Designing a minibinder against Protein S100 from Gadiformes

Target sequence: MQDPTPMEASLAILYGTFVKYASGEDDNDPTTISKKELAKLLEEQLPHLGGKKVLDCMMKTLDADQDGTLNFMEYSAMVTTLSMCLHMVCETQGE

Starting binder sequence: SKEEKKKRLLAKVNKKADKFAARNGLSEEKKEFLKEVLKAFIDEDIDRFLEFIKIIKKIVKKQ

This is the structural model for those sequences.
């Protein structure tokens, strides 16, 4: 098994992206991603979707503790929400 | 105008979100969050958002 499938690669990218930014310049807790690190993630990895309004929206709802950070579960909820937004907007059966 | 374009898109997106939530049994909380996220995309940069959707549709059709 030399090459992963595209789906397997996608999971690796999602996980690896969290690890990369959680260990960034605010590296006082590598198990969470700060608001500053999330802003950087959105700008660098999701440039069509990033911005202050999107960042504030995500932090407001997903940061359950309101401590200014996201753990992996909260980050995963963000990814799922983005996918649901795409599914809803791109749905061919109503267009 | 750009303001009218945003209003029309928001109305269309909100209708789609209501239908999507009803079809999939989403809670009111999840439905409202989806609407807030989509509104944030549109308010941030409507042209960038629409371009991204075109790109995604091309990718999905290729599969």
């Amino acid at each position: 098994m030399q090459d992963p499938t595209p789906m397997e690669a996608s999971l690796a990218i999602l996980y690896g992206t969290f690890v990369k930014y959680a260990s960034g310049e605010d590296d006082n807790d590598p198990t969470t991603i700060s608001k500053k690190e999330l802003a950087k993630l959105l700008e660098e990895q999701l440039p069509h979707l990033g911005g202050k309004k999107v960042l504030d929206c995500m932090m407001k709802t997903l940061d359950a503790d309101q401590d200014g950070t996201l753990n992996f579960m909260e980050y995963s909820a963000m990814v799922t929400t983005l996918s649901m937004c795409l599914h809803m907007v791109c749905e061919t059966q109503g267009e | 105008s750009k303001e009218e374009k945003k209003k029309r898109l928001l109305a269309k997106v909100n209708k789609k979100a209501d239908k999507f939530a009803a079809r999939n049994g989403l809670s009111e909380e999840k439905k409202e969050f989806l609407k807030e996220v989509l509104k944030a995309f549109i308010d941030e940069d409507i042209d960038r958002f629409l371009e991204f959707i075109k790109i995604i549709k091309k990718i999905v059709k290729k599969q």

All structures and outcomes here come from computational prediction, and none has been tested experimentally.

1. The first candidate carries F20Y/E36D. Binder F20, in helix 1, rests against target H87 and M88, while E36, in helix 2, grazes target C57 and T61. The modelled interface improves, and this candidate becomes the parent. Y20 keeps both contacts and adds a hydrogen bond to H87, whereas D36 stays marginal. The new hydroxyl may explain the gain, though neither mutation is tested alone.

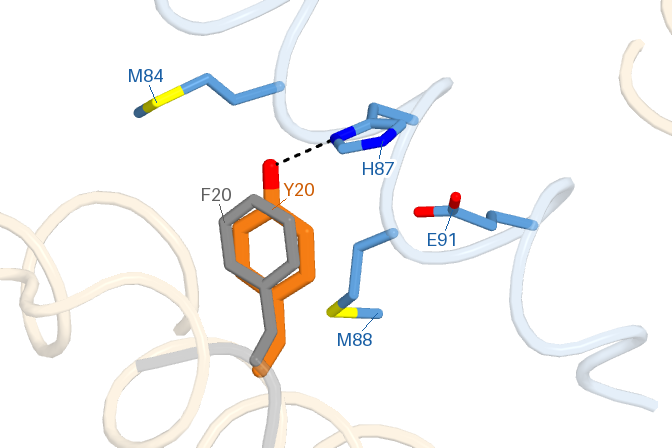
F20Y beside target H87 and M88, with the old side chain gray, the new one orange and target residues blue. Only one of the repeated predictions is pictured each time, with dashes for its possible hydrogen bonds; the discussion ignores those that don't recur across predictions.

2. In L38W/E44H, both sites lie in helix 2. Binder L38 touches target C85 and M88; E44 lies against target G51 and K53 and hydrogen-bonds to the backbone of K52 and K53. The candidate underperforms badly in silico. W38 adds target V89, but H44 bonds to the G50 backbone instead. Glutamate may matter because it can accept hydrogen bonds from exposed amides where a target helix begins.

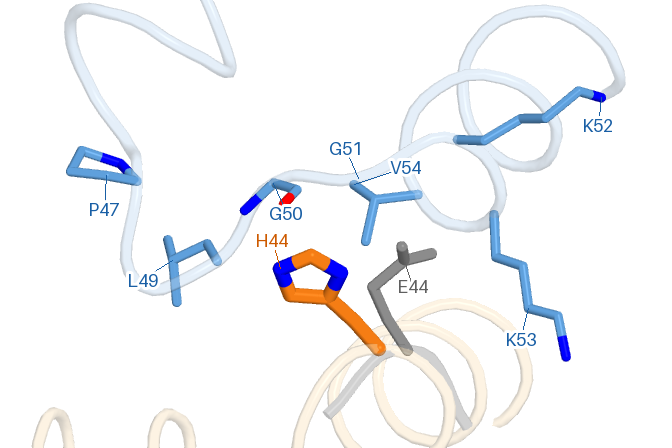
E44H near target G50, G51, K52 and K53.

3. L26Q/E44L changes a loop leucine that brushes target M84, along with the backbone-bonding glutamate. The modelled interface deteriorates sharply. Q26 finds no lasting partner, and L44 only skims target H48. Leucine's side chain cannot form hydrogen bonds, a likely cause of the decline.

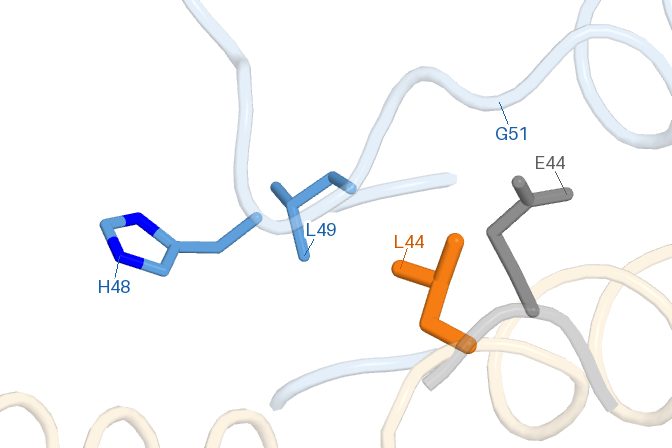
E44L near target H48, L49 and G51, with the parent binder superposed on the new pose.

4. K16L/E44V replaces a helix 1 lysine touching target M88 and T92, and again removes the glutamate. In silico, it falls far below the parent. L16 retains only T92, and V44 sits loosely by target G50, G51, K53 and V54. Binder D43 trades its backbone hydrogen bond with target K53 for a salt bridge, apparently too little compensation.

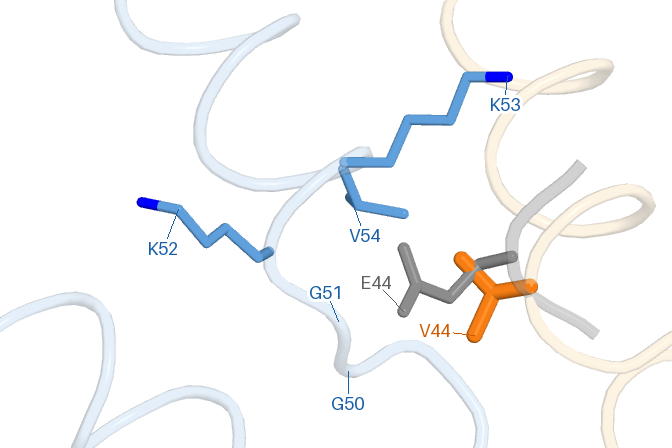
E44V beside target G50, G51, K53 and V54.

5. F33L/E44I pairs another replacement of E44 with a change to the helix 2 ring that covers target M58, T61, L62 and T81. The candidate underperforms by a wide margin. L33 keeps just the two threonines, and I44 makes only glancing contacts. Both reduced hydrophobic coverage and lost backbone bonds could contribute.

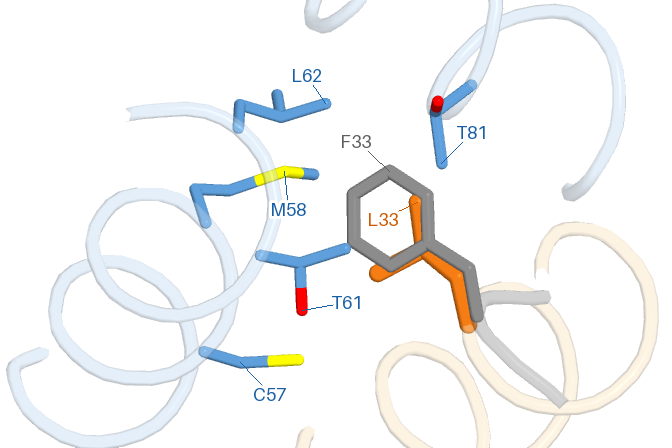
F33L against target M58, T61, L62 and T81.

6. Next comes D43Q/F52Y. Binder D43 has a backbone hydrogen bond with target K53, and F52, in helix 3, lies against target H48, L49 and L86. The modelled interface is essentially unchanged, so the parent stays. Q43 only brushes K53, suggesting that this bond is dispensable, while Y52 preserves all the ring's contacts.

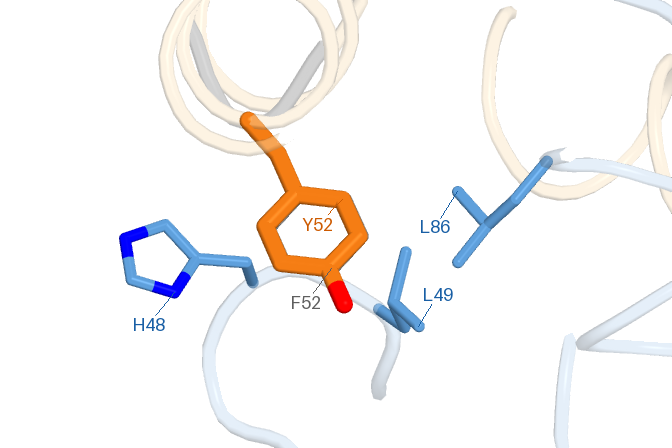
F52Y among target H48, L49 and L86.

7. In V13I/R48S, the helix 1 valine grazes target M88, and the helix 3 arginine hydrogen-bonds to the backbone of target P47, H48 and G50. The candidate ties with the parent in silico. I13 settles against M88, while S48 touches H48 without those bonds. Either the arginine's bonds add little or the larger isoleucine offsets their loss.

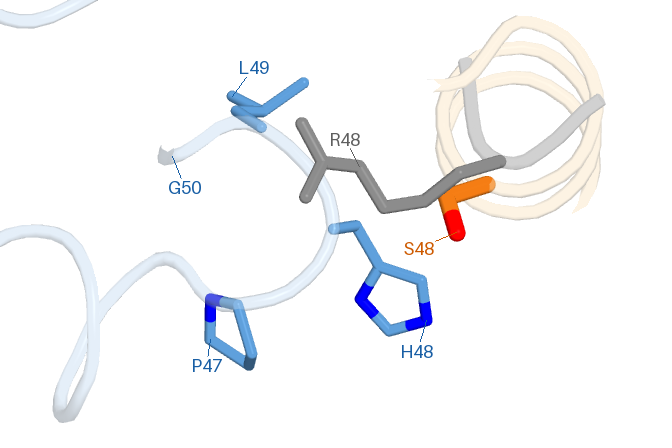
R48S at the target loop of P47, H48, L49 and G50.

8. K16E/E44L reverses the charge beside target M88 and T92 and removes the carboxylate facing the K52 and K53 backbone. It underperforms severely in silico. The model cannot place the binder reliably, so no new contacts can be read. Losing E44 is a plausible cause, perhaps compounded by a negative charge near the target's acidic C-terminal end.

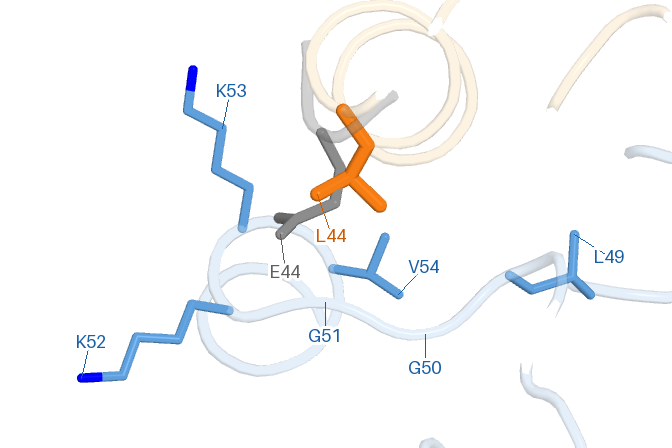
E44L and target G51, K52 and K53.

9. V13L/F33Y alters the valine at the edge of target M88 and the ring over target M58, T61, L62 and T81. The modelled interface holds level. L13 lightly touches target M88 and V89, and Y33 keeps only T61 and T81. Some coverage at binder position 33 can therefore apparently be spared, which points toward E44I in candidate 5.

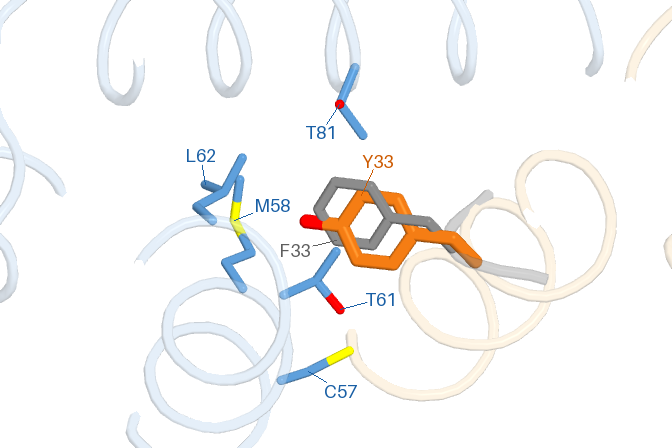
F33Y against target M58, T61, L62 and T81.

10. K16D/E44R reverses two charges, the lysine by target M88 and T92 and the glutamate by target K52 and K53. A steep deterioration of the modelled interface follows. D16 hydrogen-bonds to T92, and R44 to the backbone of target P47 and G50. Arginine donates hydrogen bonds, so it probably cannot stand in for an acceptor, and nearby target lysines may repel it.

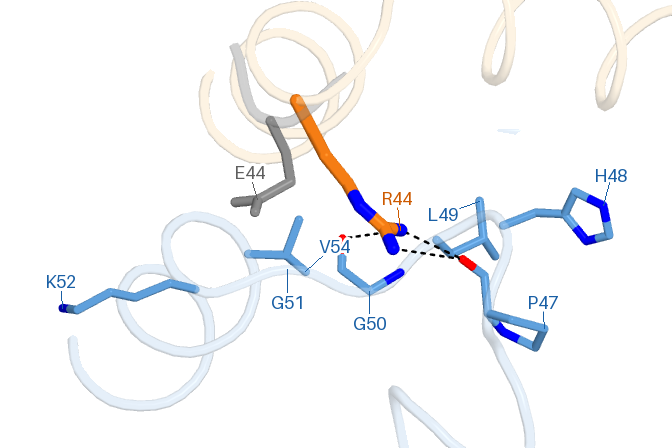
R44, introduced by E44R, near target P47, G50 and G51.

11. L38I/F52M changes the leucine on target C85 and M88 and the ring on target H48, L49 and L86. Performance in silico is about the same. I38 adds target V89, while M52 gives up L86. Both sites seem to accept other hydrophobic shapes.

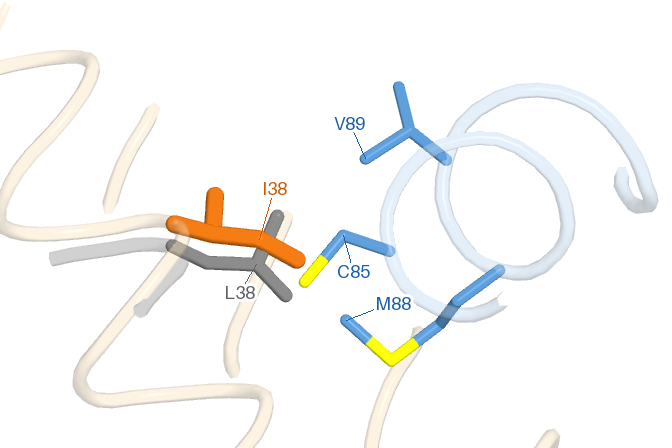
L38I beside target C85, M88 and V89.

12. F49L/I53T changes two helix 3 residues facing target V89, which F49 grazes and I53 contacts fully. The candidate outperforms the parent in silico and replaces it. Binder L49 now rests on V89, and T53 reaches both V89 and target C90. In helix 1, L9 and K12 gain target T92 and V13 gains V89, although Y20 loses H87. Smaller side chains may let the binder settle better along this target helix, but credit belongs to the pair.

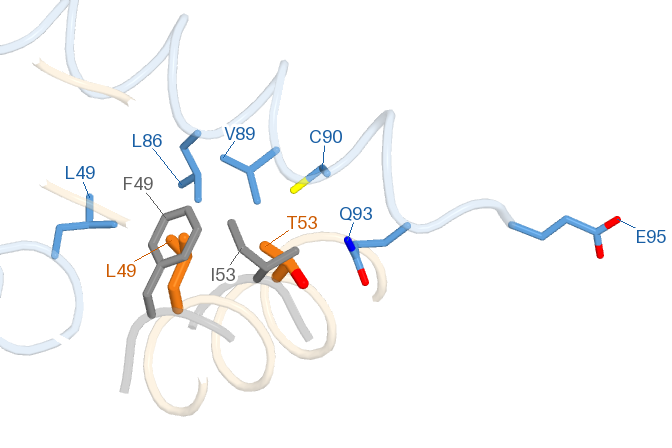
F49L and I53T near target L86, V89 and C90.

13. In K12L/F41L, binder K12 touches target T92, and F41, in helix 2, nestles among target L49, V54, L82, C85 and L86. The modelled interface shows no clear change from the new parent. L12 retains T92, whereas L41 keeps only L49 and V54. The contacts do not explain why this loss costs so little.

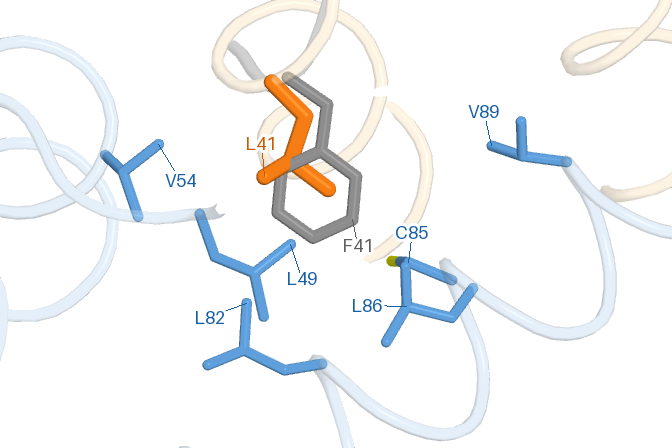
F41L among target L49, V54, L82, C85 and L86.

14. F52D/K61E introduces acids in place of the ring on target H48, L49 and L86 and a helix 3 lysine with no persistent target partner. The candidate underperforms heavily in silico. D52 hydrogen-bonds to H48 but leaves both leucines, and E61 remains out of contact. Since tyrosine and methionine are tolerated at position 52, a charge against this hydrophobic patch is the likelier problem.

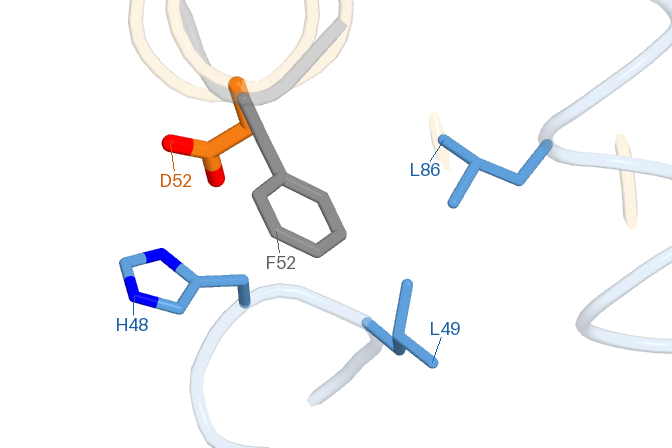
F52D beside target H48, L49 and L86.

15. L38W/L49I replaces the binder leucines on target C85 and M88 and on target V89, respectively. It matches the parent in silico without displacing it. W38 keeps its neighbours, adds V89 and hydrogen-bonds to the C85 backbone, perhaps offsetting I49's loss of V89. Tolerance of tryptophan here implicates E44H in candidate 2.

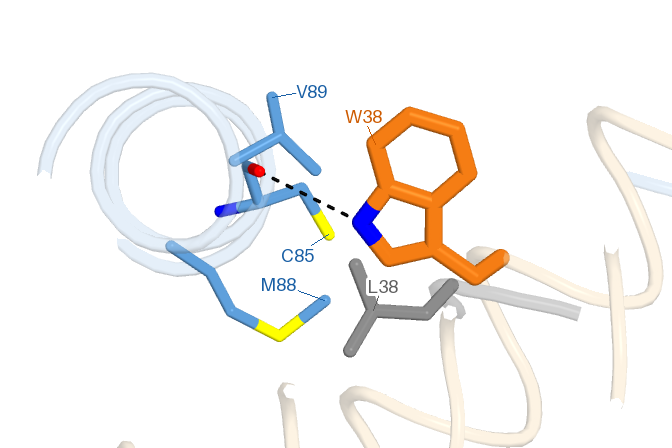
L38W against target C85, M88 and V89.

16. E44K/L49P changes the glutamate bonded to the target backbone and the leucine on target V89. The modelled interface deteriorates drastically, with no dependable placement of the binder. Lysine cannot accept the glutamate's hydrogen bonds, and proline may distort helix 3; either could be enough.

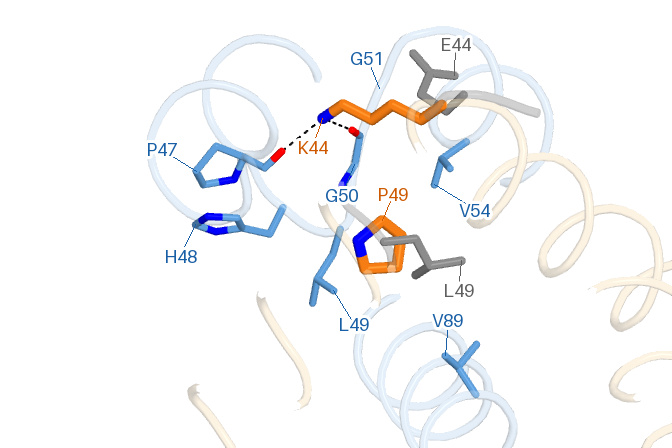
E44K and L49P with target G50, G51, V54 and V89.

17. L9Q/F41L alters the helix 1 leucine on target T92 and the ring among target L49, V54, L82, C85 and L86. It underperforms greatly in silico, and its position on the target is uncertain. Because F41L is tolerated in candidate 13, suspicion falls on L9Q. A polar residue there may disturb the contact or the binder's own fold.

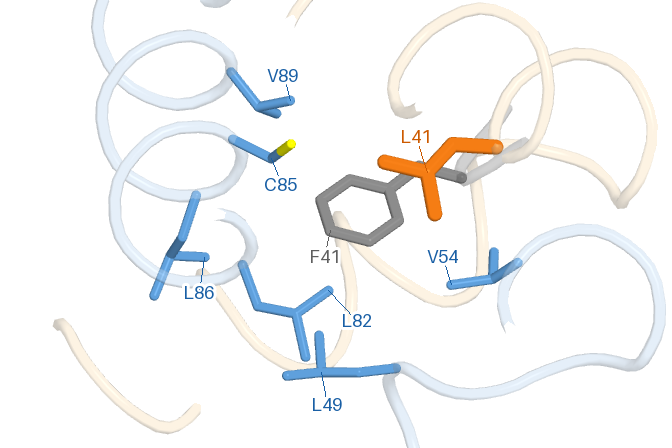
F41L with target L49, V54, L82 and C85.

18. F33V/L49F shrinks the ring spanning target C57, M58, T61, L62 and T81, and restores phenylalanine opposite target V89. The modelled interface deteriorates. V33 only skims the threonines, and F49 makes scant contact with V89. Valine is probably too short for its patch, though undoing part of candidate 12 may also count.

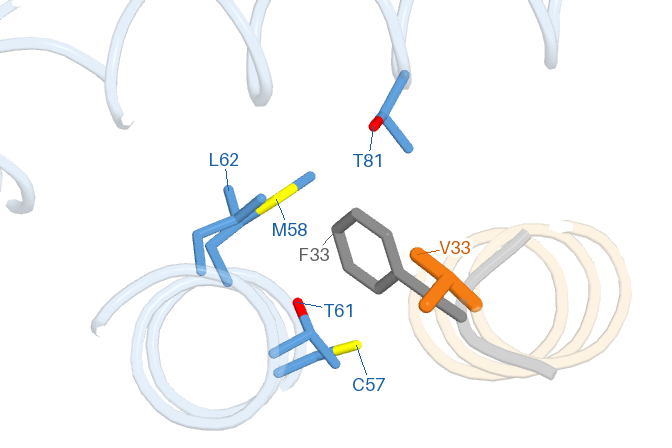
F33V facing target C57, M58, T61, L62 and T81.

19. L9D/L49I replaces the binder leucines touching target T92 and V89. In silico the candidate underperforms markedly, and no trustworthy arrangement of the complex emerges. L49I is tolerated in candidate 15, so L9D is the likelier cause, consistent with position 9 preferring a nonpolar side chain.

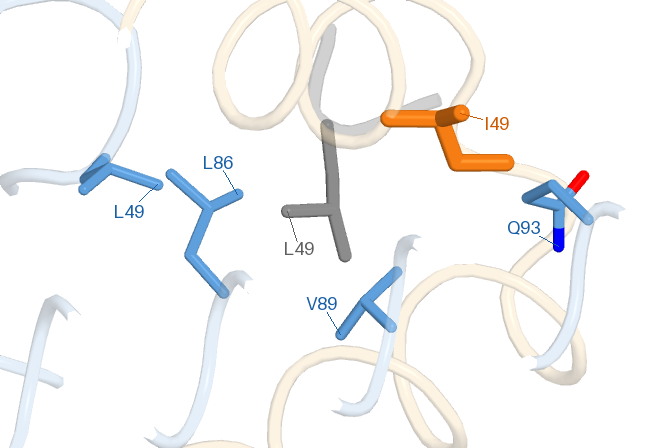
L49I near target L49, L86 and V89, with the variant superposed on the parent's pose.

The best design overall is candidate 12, carrying F20Y/E36D/F49L/I53T. It far outperforms the starting binder in silico, and its interface is predicted with confidence.

Final binder sequence: SKEEKKKRLLAKVNKKADKYAARNGLSEEKKEFLKDVLKAFIDEDIDRLLEFTKIIKKIVKKQ

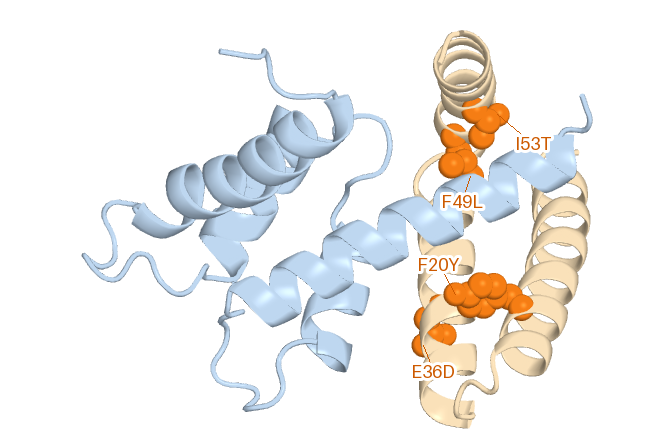
The final complex, with the target pale blue, the binder pale orange and the mutated side chains as orange spheres.

The predictions favor a largely hydrophobic binding face with a polar anchor, binder E44, hydrogen-bonded to the backbone of target K52 and K53. Every candidate replacing it fares far worse, although each also carries a second mutation.

Around this anchor, they favor an aromatic ring at binder position 33 over target M58, T61 and T81, and hydrophobic residues at 38 against target C85 and M88, at 41 against target L49 and V54, and at 52 against target H48 and L49. Along the target's last helix, the preferred binder has L9 by T92, Y20 by M88, and the compact L49/T53 pair by V89 and C90. Binder positions 12, 13, 43 and 48 appear more forgiving. The changes to avoid, by these predictions, are replacing E44, making position 9 polar and placing an acid at 52, and probably also valine at 33 or proline in helix 3.